Reshaping a nanobody against a bacterial NUDIX hydrolase

A lone tyrosine stands among glutamates and an arginine on one helix of our target, a bacterial NUDIX hydrolase. That helix, its flanking loops and a neighbouring strand form the site addressed by our binder, a nanobody of 118 residues. Every structure and binding outcome here is a computer prediction, and none has been measured in the laboratory.

The target sequence is: MQPYQESLFPVSIKGIVQISDKILLLKNEREEWELPGGKLEKGETPEECLIREMYEETQIASSVQGIIDAWLYRIGAKEILIVTYLMKVEPASSQTIKVSHEHKEIGMFSLNEIAELNMPMGYKTSIGRAVGRVINPV

The starting nanobody is: EVQLQASGGGLVQPGGSLRLSCAASGIIVSKVIMSWYRQAPGKQREVVATIYSLGRTFYQDSVEGRFTISRDMAKNTVYLQMNSLKPEDTAVYFCNALTPAVISISYWGQGTQVTVSS

In silico complex, binder last:
């Protein structure tokens, strides 16, 4: 008899913020660009996790406008469930954007620039869905 | 109906202290994201301090170490303890509640004036 094994996935909650037709991205320690957000913590809802992570990472006060998609990101032997939300910037926070200690760089990119970024295709696909366009890598 | 009533503002000398209160009804302060914002004359409204539903807090750099956000679950009230006040802290302070739902709803209280001058 084969033992029962549950499939367990870490969950990362990611947010798309568009300001003046550009998308807010963070560069991580692997030199890859990613959407802002982070690991879902026990006891949090996905939406509060994202609002909190956005503020901690970027100093942007934000609110959730809706869900975009969910996809499975493979990093080596790990599989991470990414849940992507559309975000709205609250008015008072749009003037100053700061990087958290966990990230090395913040950037604002047009869709054309995003196509060329060192960034997992899943994020590019999610951004395209949020803005109603297909983002083709070069 | 959600209502947020902010109070505790006033005139204080530099280095002084004030405690703001935000009494909530129609929501439970431990189940939403509670924040204090401020707006100085001619400035945009900015977030000052936030307490998340699980109790984690976050502060604007300019007030960290001087201001403390807290809540009293029994009174359904959020506080902002403001110490070592500076003229730059002069502003109207607003209480905000944000529901962390798929479509978030923001509720605002009336402002309370804080004036720091000699």
């Amino acid at each position: 008899m084969q033992p029962y094994q549950e499939s367990l996935f870490p969950v990362s909650i990611k947010g798309i913020v568009q300001i003046s037709d550009k998308i807010l991205l963070l560069k991580n320690e692997r030199e890859e660009w990613e959407l802002p957000g982070g690991k879902l913590e026990k006891g949090e809802t996905p939406e509060e996790c994202l609002i909190r992570e956005m503020y901690e990472e970027t100093q942007i006060a934000s609110s959730v406008q809706g869900i975009i998609d969910a996809w499975l990101y493979r990093i080596g032997a790990k599989e991470i469930l990414i849940v992507t939300y559309l975000m709205k910037v609250e008015p008072a926070s749009s003037q100053t954007i700061k990087v958290s200690h966990e990230h090395k760089e913040i950037g604002m990119f047009s869709l054309n620039e995003i196509a060329e970024l060192n960034m997992p295709m899943g994020y590019k696909t999610s951004i395209g869905r949020a803005v109603g366009r297909v983002i083709n890598p070069v | 109906e959600v209502q947020l009533q902010a109070s505790g503002g006033g005139l204080v000398q530099p280095g002084g202290s004030l405690r703001l209160s935000c009494a909530a009804s129609g929501i439970i302060v431990s189940k939403v994201i509670m924040s204090w914002y401020r707006q100085a004359p001619g400035k945009q409204r900015e977030v000052v301090a936030t307490i998340y539903s699980l109790g984690r807090t976050f502060y604007q750099d300019s007030v960290e170490g001087r201001f403390t956000i807290s809540r009293d679950m029994a009174k359904n009230t959020v506080y902002l303890q403001m110490n070592s006040l500076k003229p730059e802290d002069t502003a109207v302070y607003f209480c905000n509640a944000l529901t962390p739902a798929v479509i978030s709803i923001s509720y605002w209280g009336q402002g309370t004036q804080v004036t720091v001058s000699s």

Numbering runs sequentially along each chain and follows no antibody scheme. Initially, the binder's CDR2 lies against the helix carrying target Glu48, Arg52, Tyr55 and Glu56, while CDR3 reaches the strand around target Val64. Each mutant is built on the best design so far, called the baseline, and compared with it.

We begin in CDR2 with Phe58Trp. Binding-wise, this mutant is predicted to be severely impaired. The binder's phenylalanine rests against target Tyr55 and Glu56, whereas with tryptophan the model cannot place the nanobody reliably. The larger double ring may not fit against the helix, although there are no trustworthy new contacts to confirm this. Phe58 stays.

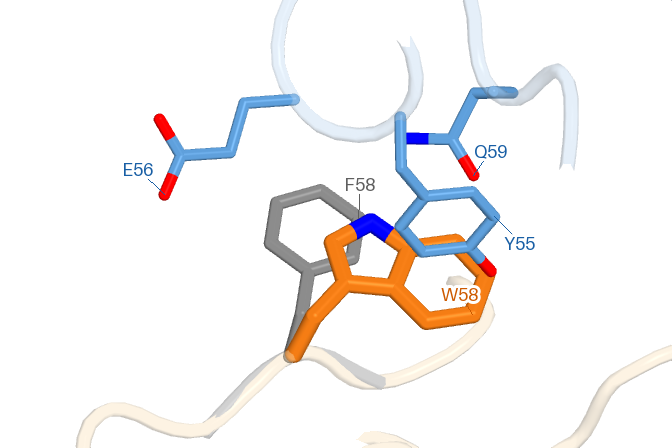
Phe58Trp laid onto the earlier design's pose, with the old side chain gray, the new one orange, and target Tyr55, Glu56 and Gln59 blue. Throughout, dashed lines are the polar contacts of just the one model drawn; the discussion ignores those that don't recur across predictions.

Given Tyr52Thr, also in CDR2, the mutant is expected to fall far short of the baseline in binding. The binder's tyrosine lies against target Glu48 and Arg52, a turn apart on the helix, and replacing it leaves the docking uncertain. An aromatic ring can cover the aliphatic stems of such long charged residues, and threonine is probably too short to do so. We keep Tyr52.

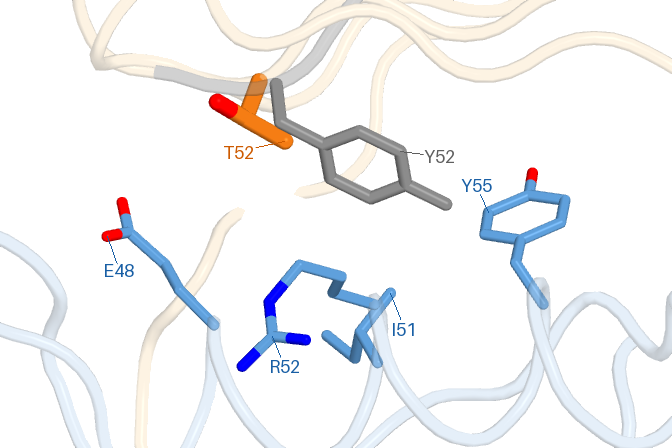
Tyr52Thr with target Glu48, Ile51, Arg52 and Tyr55.

Following Ala101Thr in CDR3, the nanobody is predicted to bind more strongly. Alanine only grazes target Glu47 and Val64, and threonine does the same, so the contacts do not explain the gain. Thr101 enters the baseline.

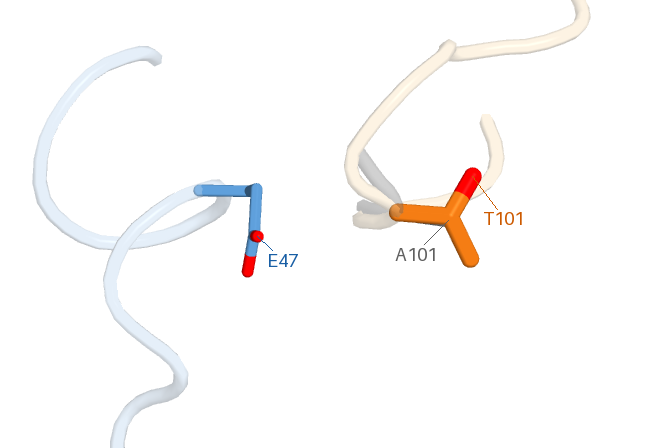
Ala101Thr beside target Glu47.

Our model estimates that Val102Gly, one position along, boosts binding. The binder's valine lies against target Gly66 and shares a main-chain hydrogen bond with it. Glycine gives up both contacts and bonds through its backbone to target Glu47, while binder Ile103 comes to rest on target Gln65. Having no side chain, glycine can adopt conformations that other residues find costly, which plausibly lets the loop settle differently. Gly102 is carried forward.

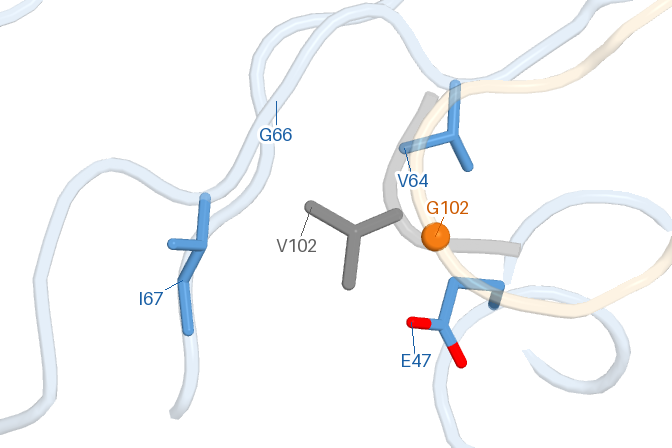
Val102Gly with target Glu47, Val64, Gly66 and Ile67.

Next comes Ile103Leu in CDR3, and predicted binding is badly impaired. The isoleucine sits against target Gln65, but the leucine mutant yields no dependable complex. These side chains are isomers, so size is an unlikely cause. Isoleucine branches at its beta carbon and favors an extended backbone, which may matter beside the target's strand. The baseline retains Ile103.

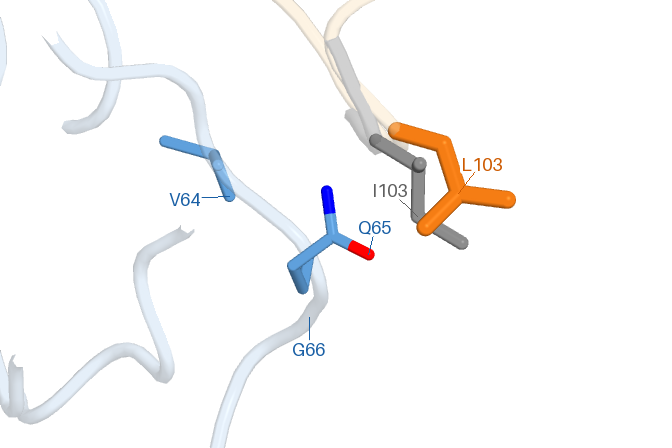
Ile103Leu with target Val64, Gln65 and Gly66.

With Ser53Arg + Phe58Thr, both in CDR2, the mutant is expected to surpass the baseline in binding. Binder Ser53 hydrogen-bonds to target Glu48 through both side chain and backbone. Arginine keeps the backbone bond, lies along Glu48, forms a salt bridge with it and also bonds to the backbone of target Gly43. A long, positive side chain is a natural partner for this acidic patch.

At binder position 58, threonine still touches target Tyr55 but no longer Glu56. Elsewhere, binder Gln60 gains a backbone hydrogen bond to target Tyr55, binder Thr101 meets target Thr45, and binder Pro100 leaves target Glu48. Both substitutions join the baseline, and since they arrive together, neither can claim the gain alone.

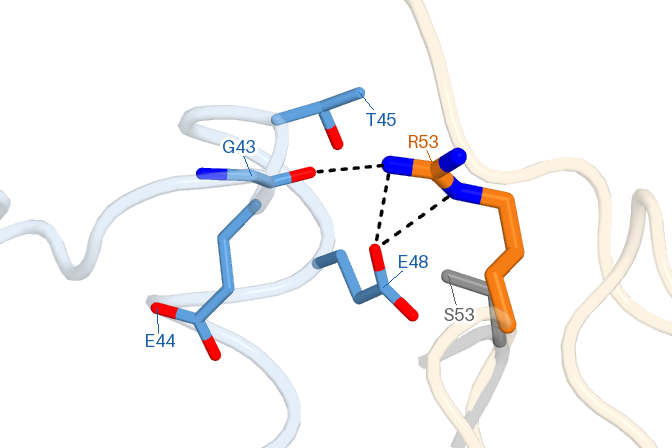
Ser53Arg with target Gly43, Glu44, Thr45 and Glu48.

After Arg56His in CDR2, the model has the nanobody binding more strongly. The binder's arginine makes salt bridges with target Glu41 and Glu56, but it also presses its positive charge close to target Arg52. Histidine, mostly uncharged at neutral pH, still lies against Arg52 and hydrogen-bonds to Glu56, while binder Leu54 picks up contact with target Glu44. We may infer that relieving the repulsion outweighs losing the salt bridges: a charge must suit all its neighbours. His56 is adopted.

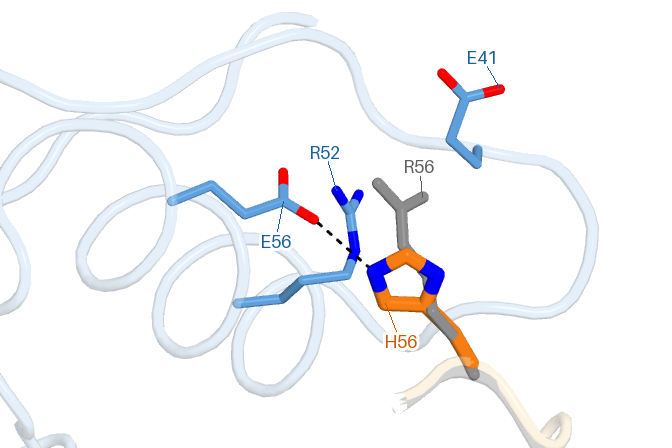
Arg56His with target Glu41, Arg52 and Glu56.

At the same position, we estimate from the model that His56Tyr leaves binding essentially unchanged. Tyrosine preserves the contact with target Arg52 and the hydrogen bond to target Glu56. It adds packing against Glu56, while binder Leu54 loses touch with target Glu44. Either neutral, hydrogen-bonding ring seems to serve, consistent with the idea that arginine's charge is a liability here. The baseline keeps His56.

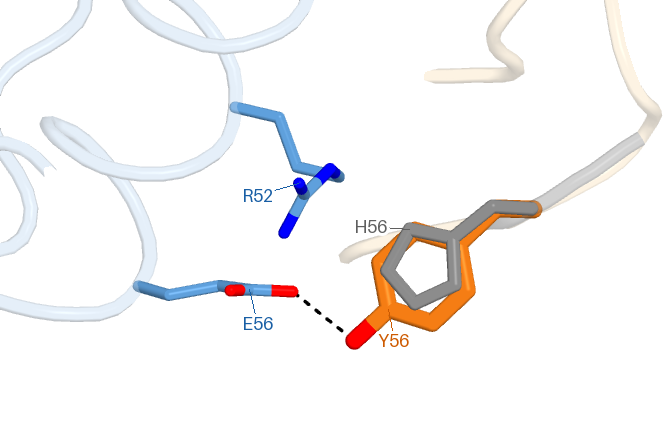
His56Tyr with target Arg52 and Glu56.

For Leu98Pro, near the start of CDR3, computed binding is heavily impaired. The binder's leucine rests on target Ser63, and with proline no convincing arrangement of the two proteins emerges. Proline has a shorter reach, lacks an amide hydrogen and restricts the backbone, so it may both lose the contact and distort the base of the loop. Leu98 remains.

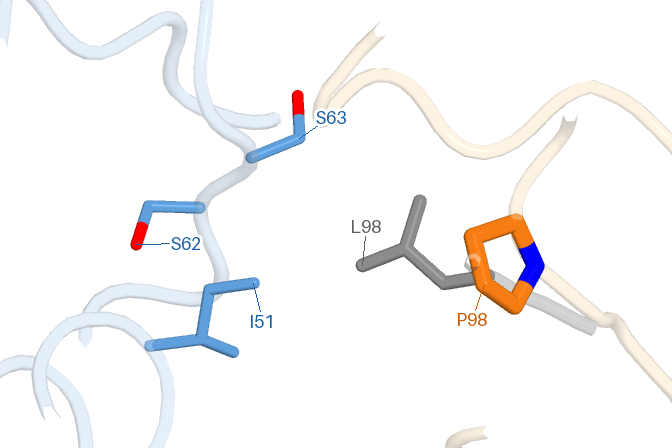
Leu98Pro superimposed on the earlier design's pose, with target Ile51, Ser62 and Ser63.

Given Arg53Asp in CDR2, the mutant is expected to bind far less well than the baseline. The arginine's salt bridge to target Glu48 and its bond to target Gly43 give way to a complex the model cannot resolve with confidence. Aspartate would put a negative charge beside target Glu44 and Glu48, so repulsion is a likely cause. We retain Arg53.

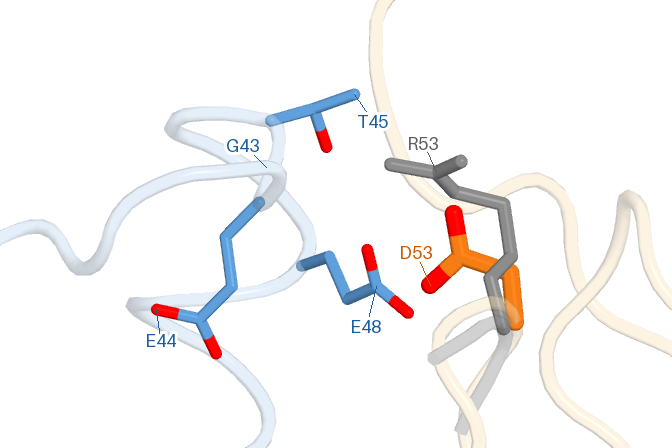
Arg53Asp laid onto the earlier design's pose, with target Gly43, Glu44, Thr45 and Glu48.

Following Leu98Phe in CDR3, the nanobody is predicted to bind much more weakly. Phenylalanine touches target Ser63 just as leucine does, but the wider interface shifts. Binder His56 gains a hydrogen bond to target Glu41, and binder Tyr59 and Asp61 gain backbone bonds to target Gln59. Meanwhile, binder Ile33 and Tyr52 both come off target Glu48, and binder Val47 leaves target Ala61. The bulky ring perhaps nudges the nanobody out of position, at a cost the new bonds cannot repay. Leucine is kept, apparently fitting better than either proline or phenylalanine.

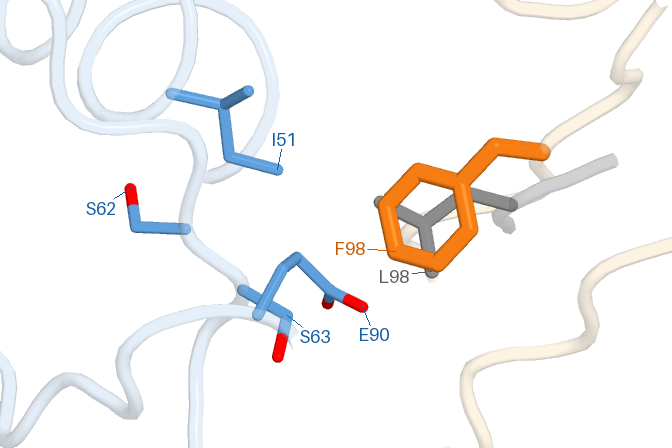
Leu98Phe with target Ile51, Ser62, Ser63 and Glu90.

Our model estimates that Arg53Tyr in CDR2 sharply diminishes binding. Where arginine engages target Glu48 and Gly43, tyrosine gives no credible docking. Tyrosine is neutral, so repulsion cannot be the reason this time, and lost positive charge is an incomplete answer because the original serine docks without it. A rigid ring may simply fit poorly in a space that accepts small serine or flexible arginine. Arg53 stays.

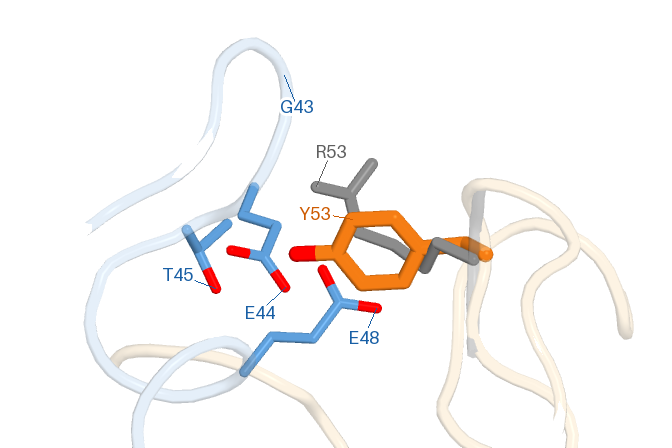
Arg53Tyr superimposed on the earlier design's pose, with target Gly43, Glu44, Thr45 and Glu48.

Binding-wise, Gly102Gln in CDR3 is predicted to be greatly impaired. Glutamine trades glycine's backbone bond to target Glu47 for the main-chain bond to target Gly66 that valine also makes. Binder Pro100 returns to target Glu48, but it loses its backbone bond to target Thr45. Binder Thr101 also leaves Thr45, and binder Asp61 loses a hydrogen bond to target Gln59. Both side chains tested here thus seem to steer the loop into a less favorable path, and we keep Gly102.

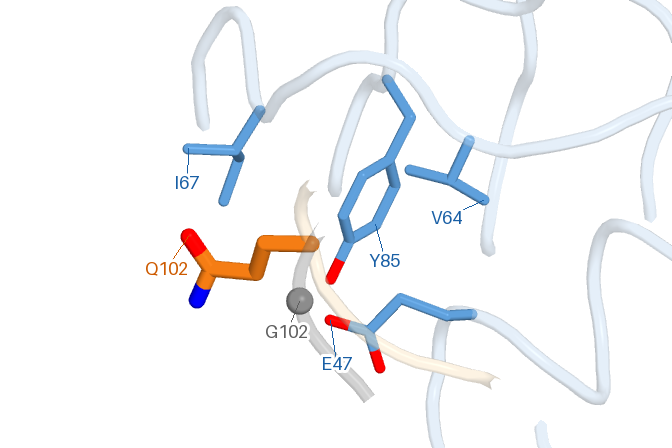
Gly102Gln with target Glu47, Val64, Ile67 and Tyr85.

With Ile103Phe in CDR3, expected binding falls far below the baseline. In the current design the isoleucine only brushes target Val64, Gln65 and Gly66. Phenylalanine makes fuller contact with Gln65, yet binder Arg53 stops packing against target Glu48 and binder Asp61 loses its hydrogen bond to target Gln59. Like leucine, phenylalanine lacks beta branching, which suggests that Ile103 matters more for shaping the loop than for touching the target. It is retained.

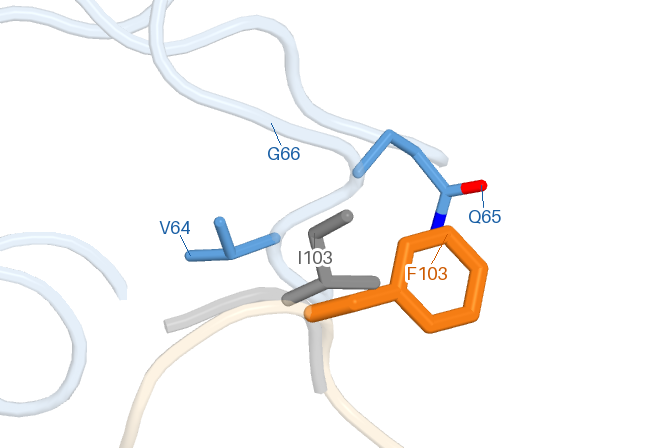
Ile103Phe with target Val64, Gln65 and Gly66.

Following Tyr59Trp in CDR2, the nanobody is predicted to bind about as strongly as before. Both residues hydrogen-bond to target Tyr55 through the binder's backbone, which probably explains why exchanging the rings matters little. Tyr59 stays in the baseline.

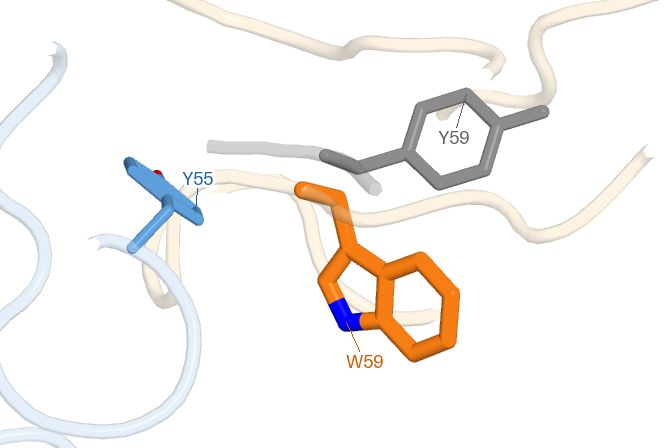
Tyr59Trp beside target Tyr55.

The best design overall is therefore Ser53Arg + Arg56His + Phe58Thr + Ala101Thr + Val102Gly. It has a confidently modelled interface and is predicted to bind far better than the starting nanobody.

Its sequence is: EVQLQASGGGLVQPGGSLRLSCAASGIIVSKVIMSWYRQAPGKQREVVATIYRLGHTTYQDSVEGRFTISRDMAKNTVYLQMNSLKPEDTAVYFCNALTPTGISISYWGQGTQVTVSS

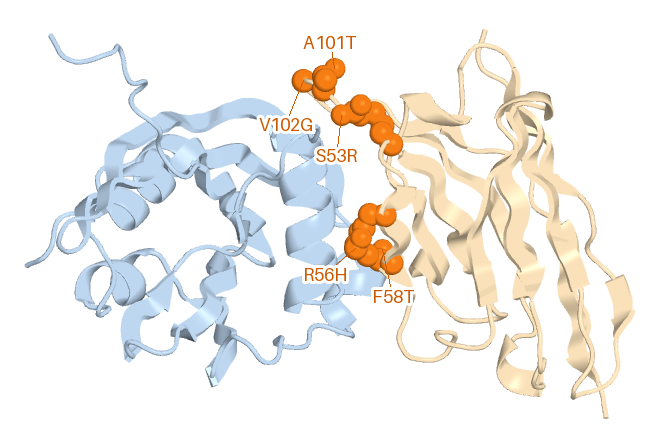
The final complex, with the target pale blue, the binder pale orange, and side chains that differ from the start as orange spheres.

What, then, does this target want from a binder? Along its helix, the predictions favor an aromatic residue at binder position 52 to cover target Glu48 and Arg52, and a neutral, hydrogen-bonding ring at 56, either histidine or tyrosine, to meet target Arg52 and Glu56. They favor arginine at 53 facing target Glu48 and threonine at 58 against target Tyr55, though that gain belongs to the pair. Binder position 59 works through its backbone and accepts tyrosine or tryptophan.

In CDR3, the predictions favor leucine at 98 against target Ser63, threonine at 101, glycine at 102 for the backbone bond to target Glu47, and beta-branched isoleucine at 103. In the final model, binder Ser104 bonds to the backbone of target Val64, and binder Arg45 and Asp61 form salt bridges with target Glu90 and Lys98, although none of these positions is tested by substitution.

The predictions argue against shrinking binder position 52 to threonine, aspartate or tyrosine at 53, a positive charge at 56, and tryptophan at 58. In CDR3, they disfavor proline or phenylalanine at 98, valine or glutamine at 102, and leucine or phenylalanine at 103, where even a conservative substitution carries a large predicted cost.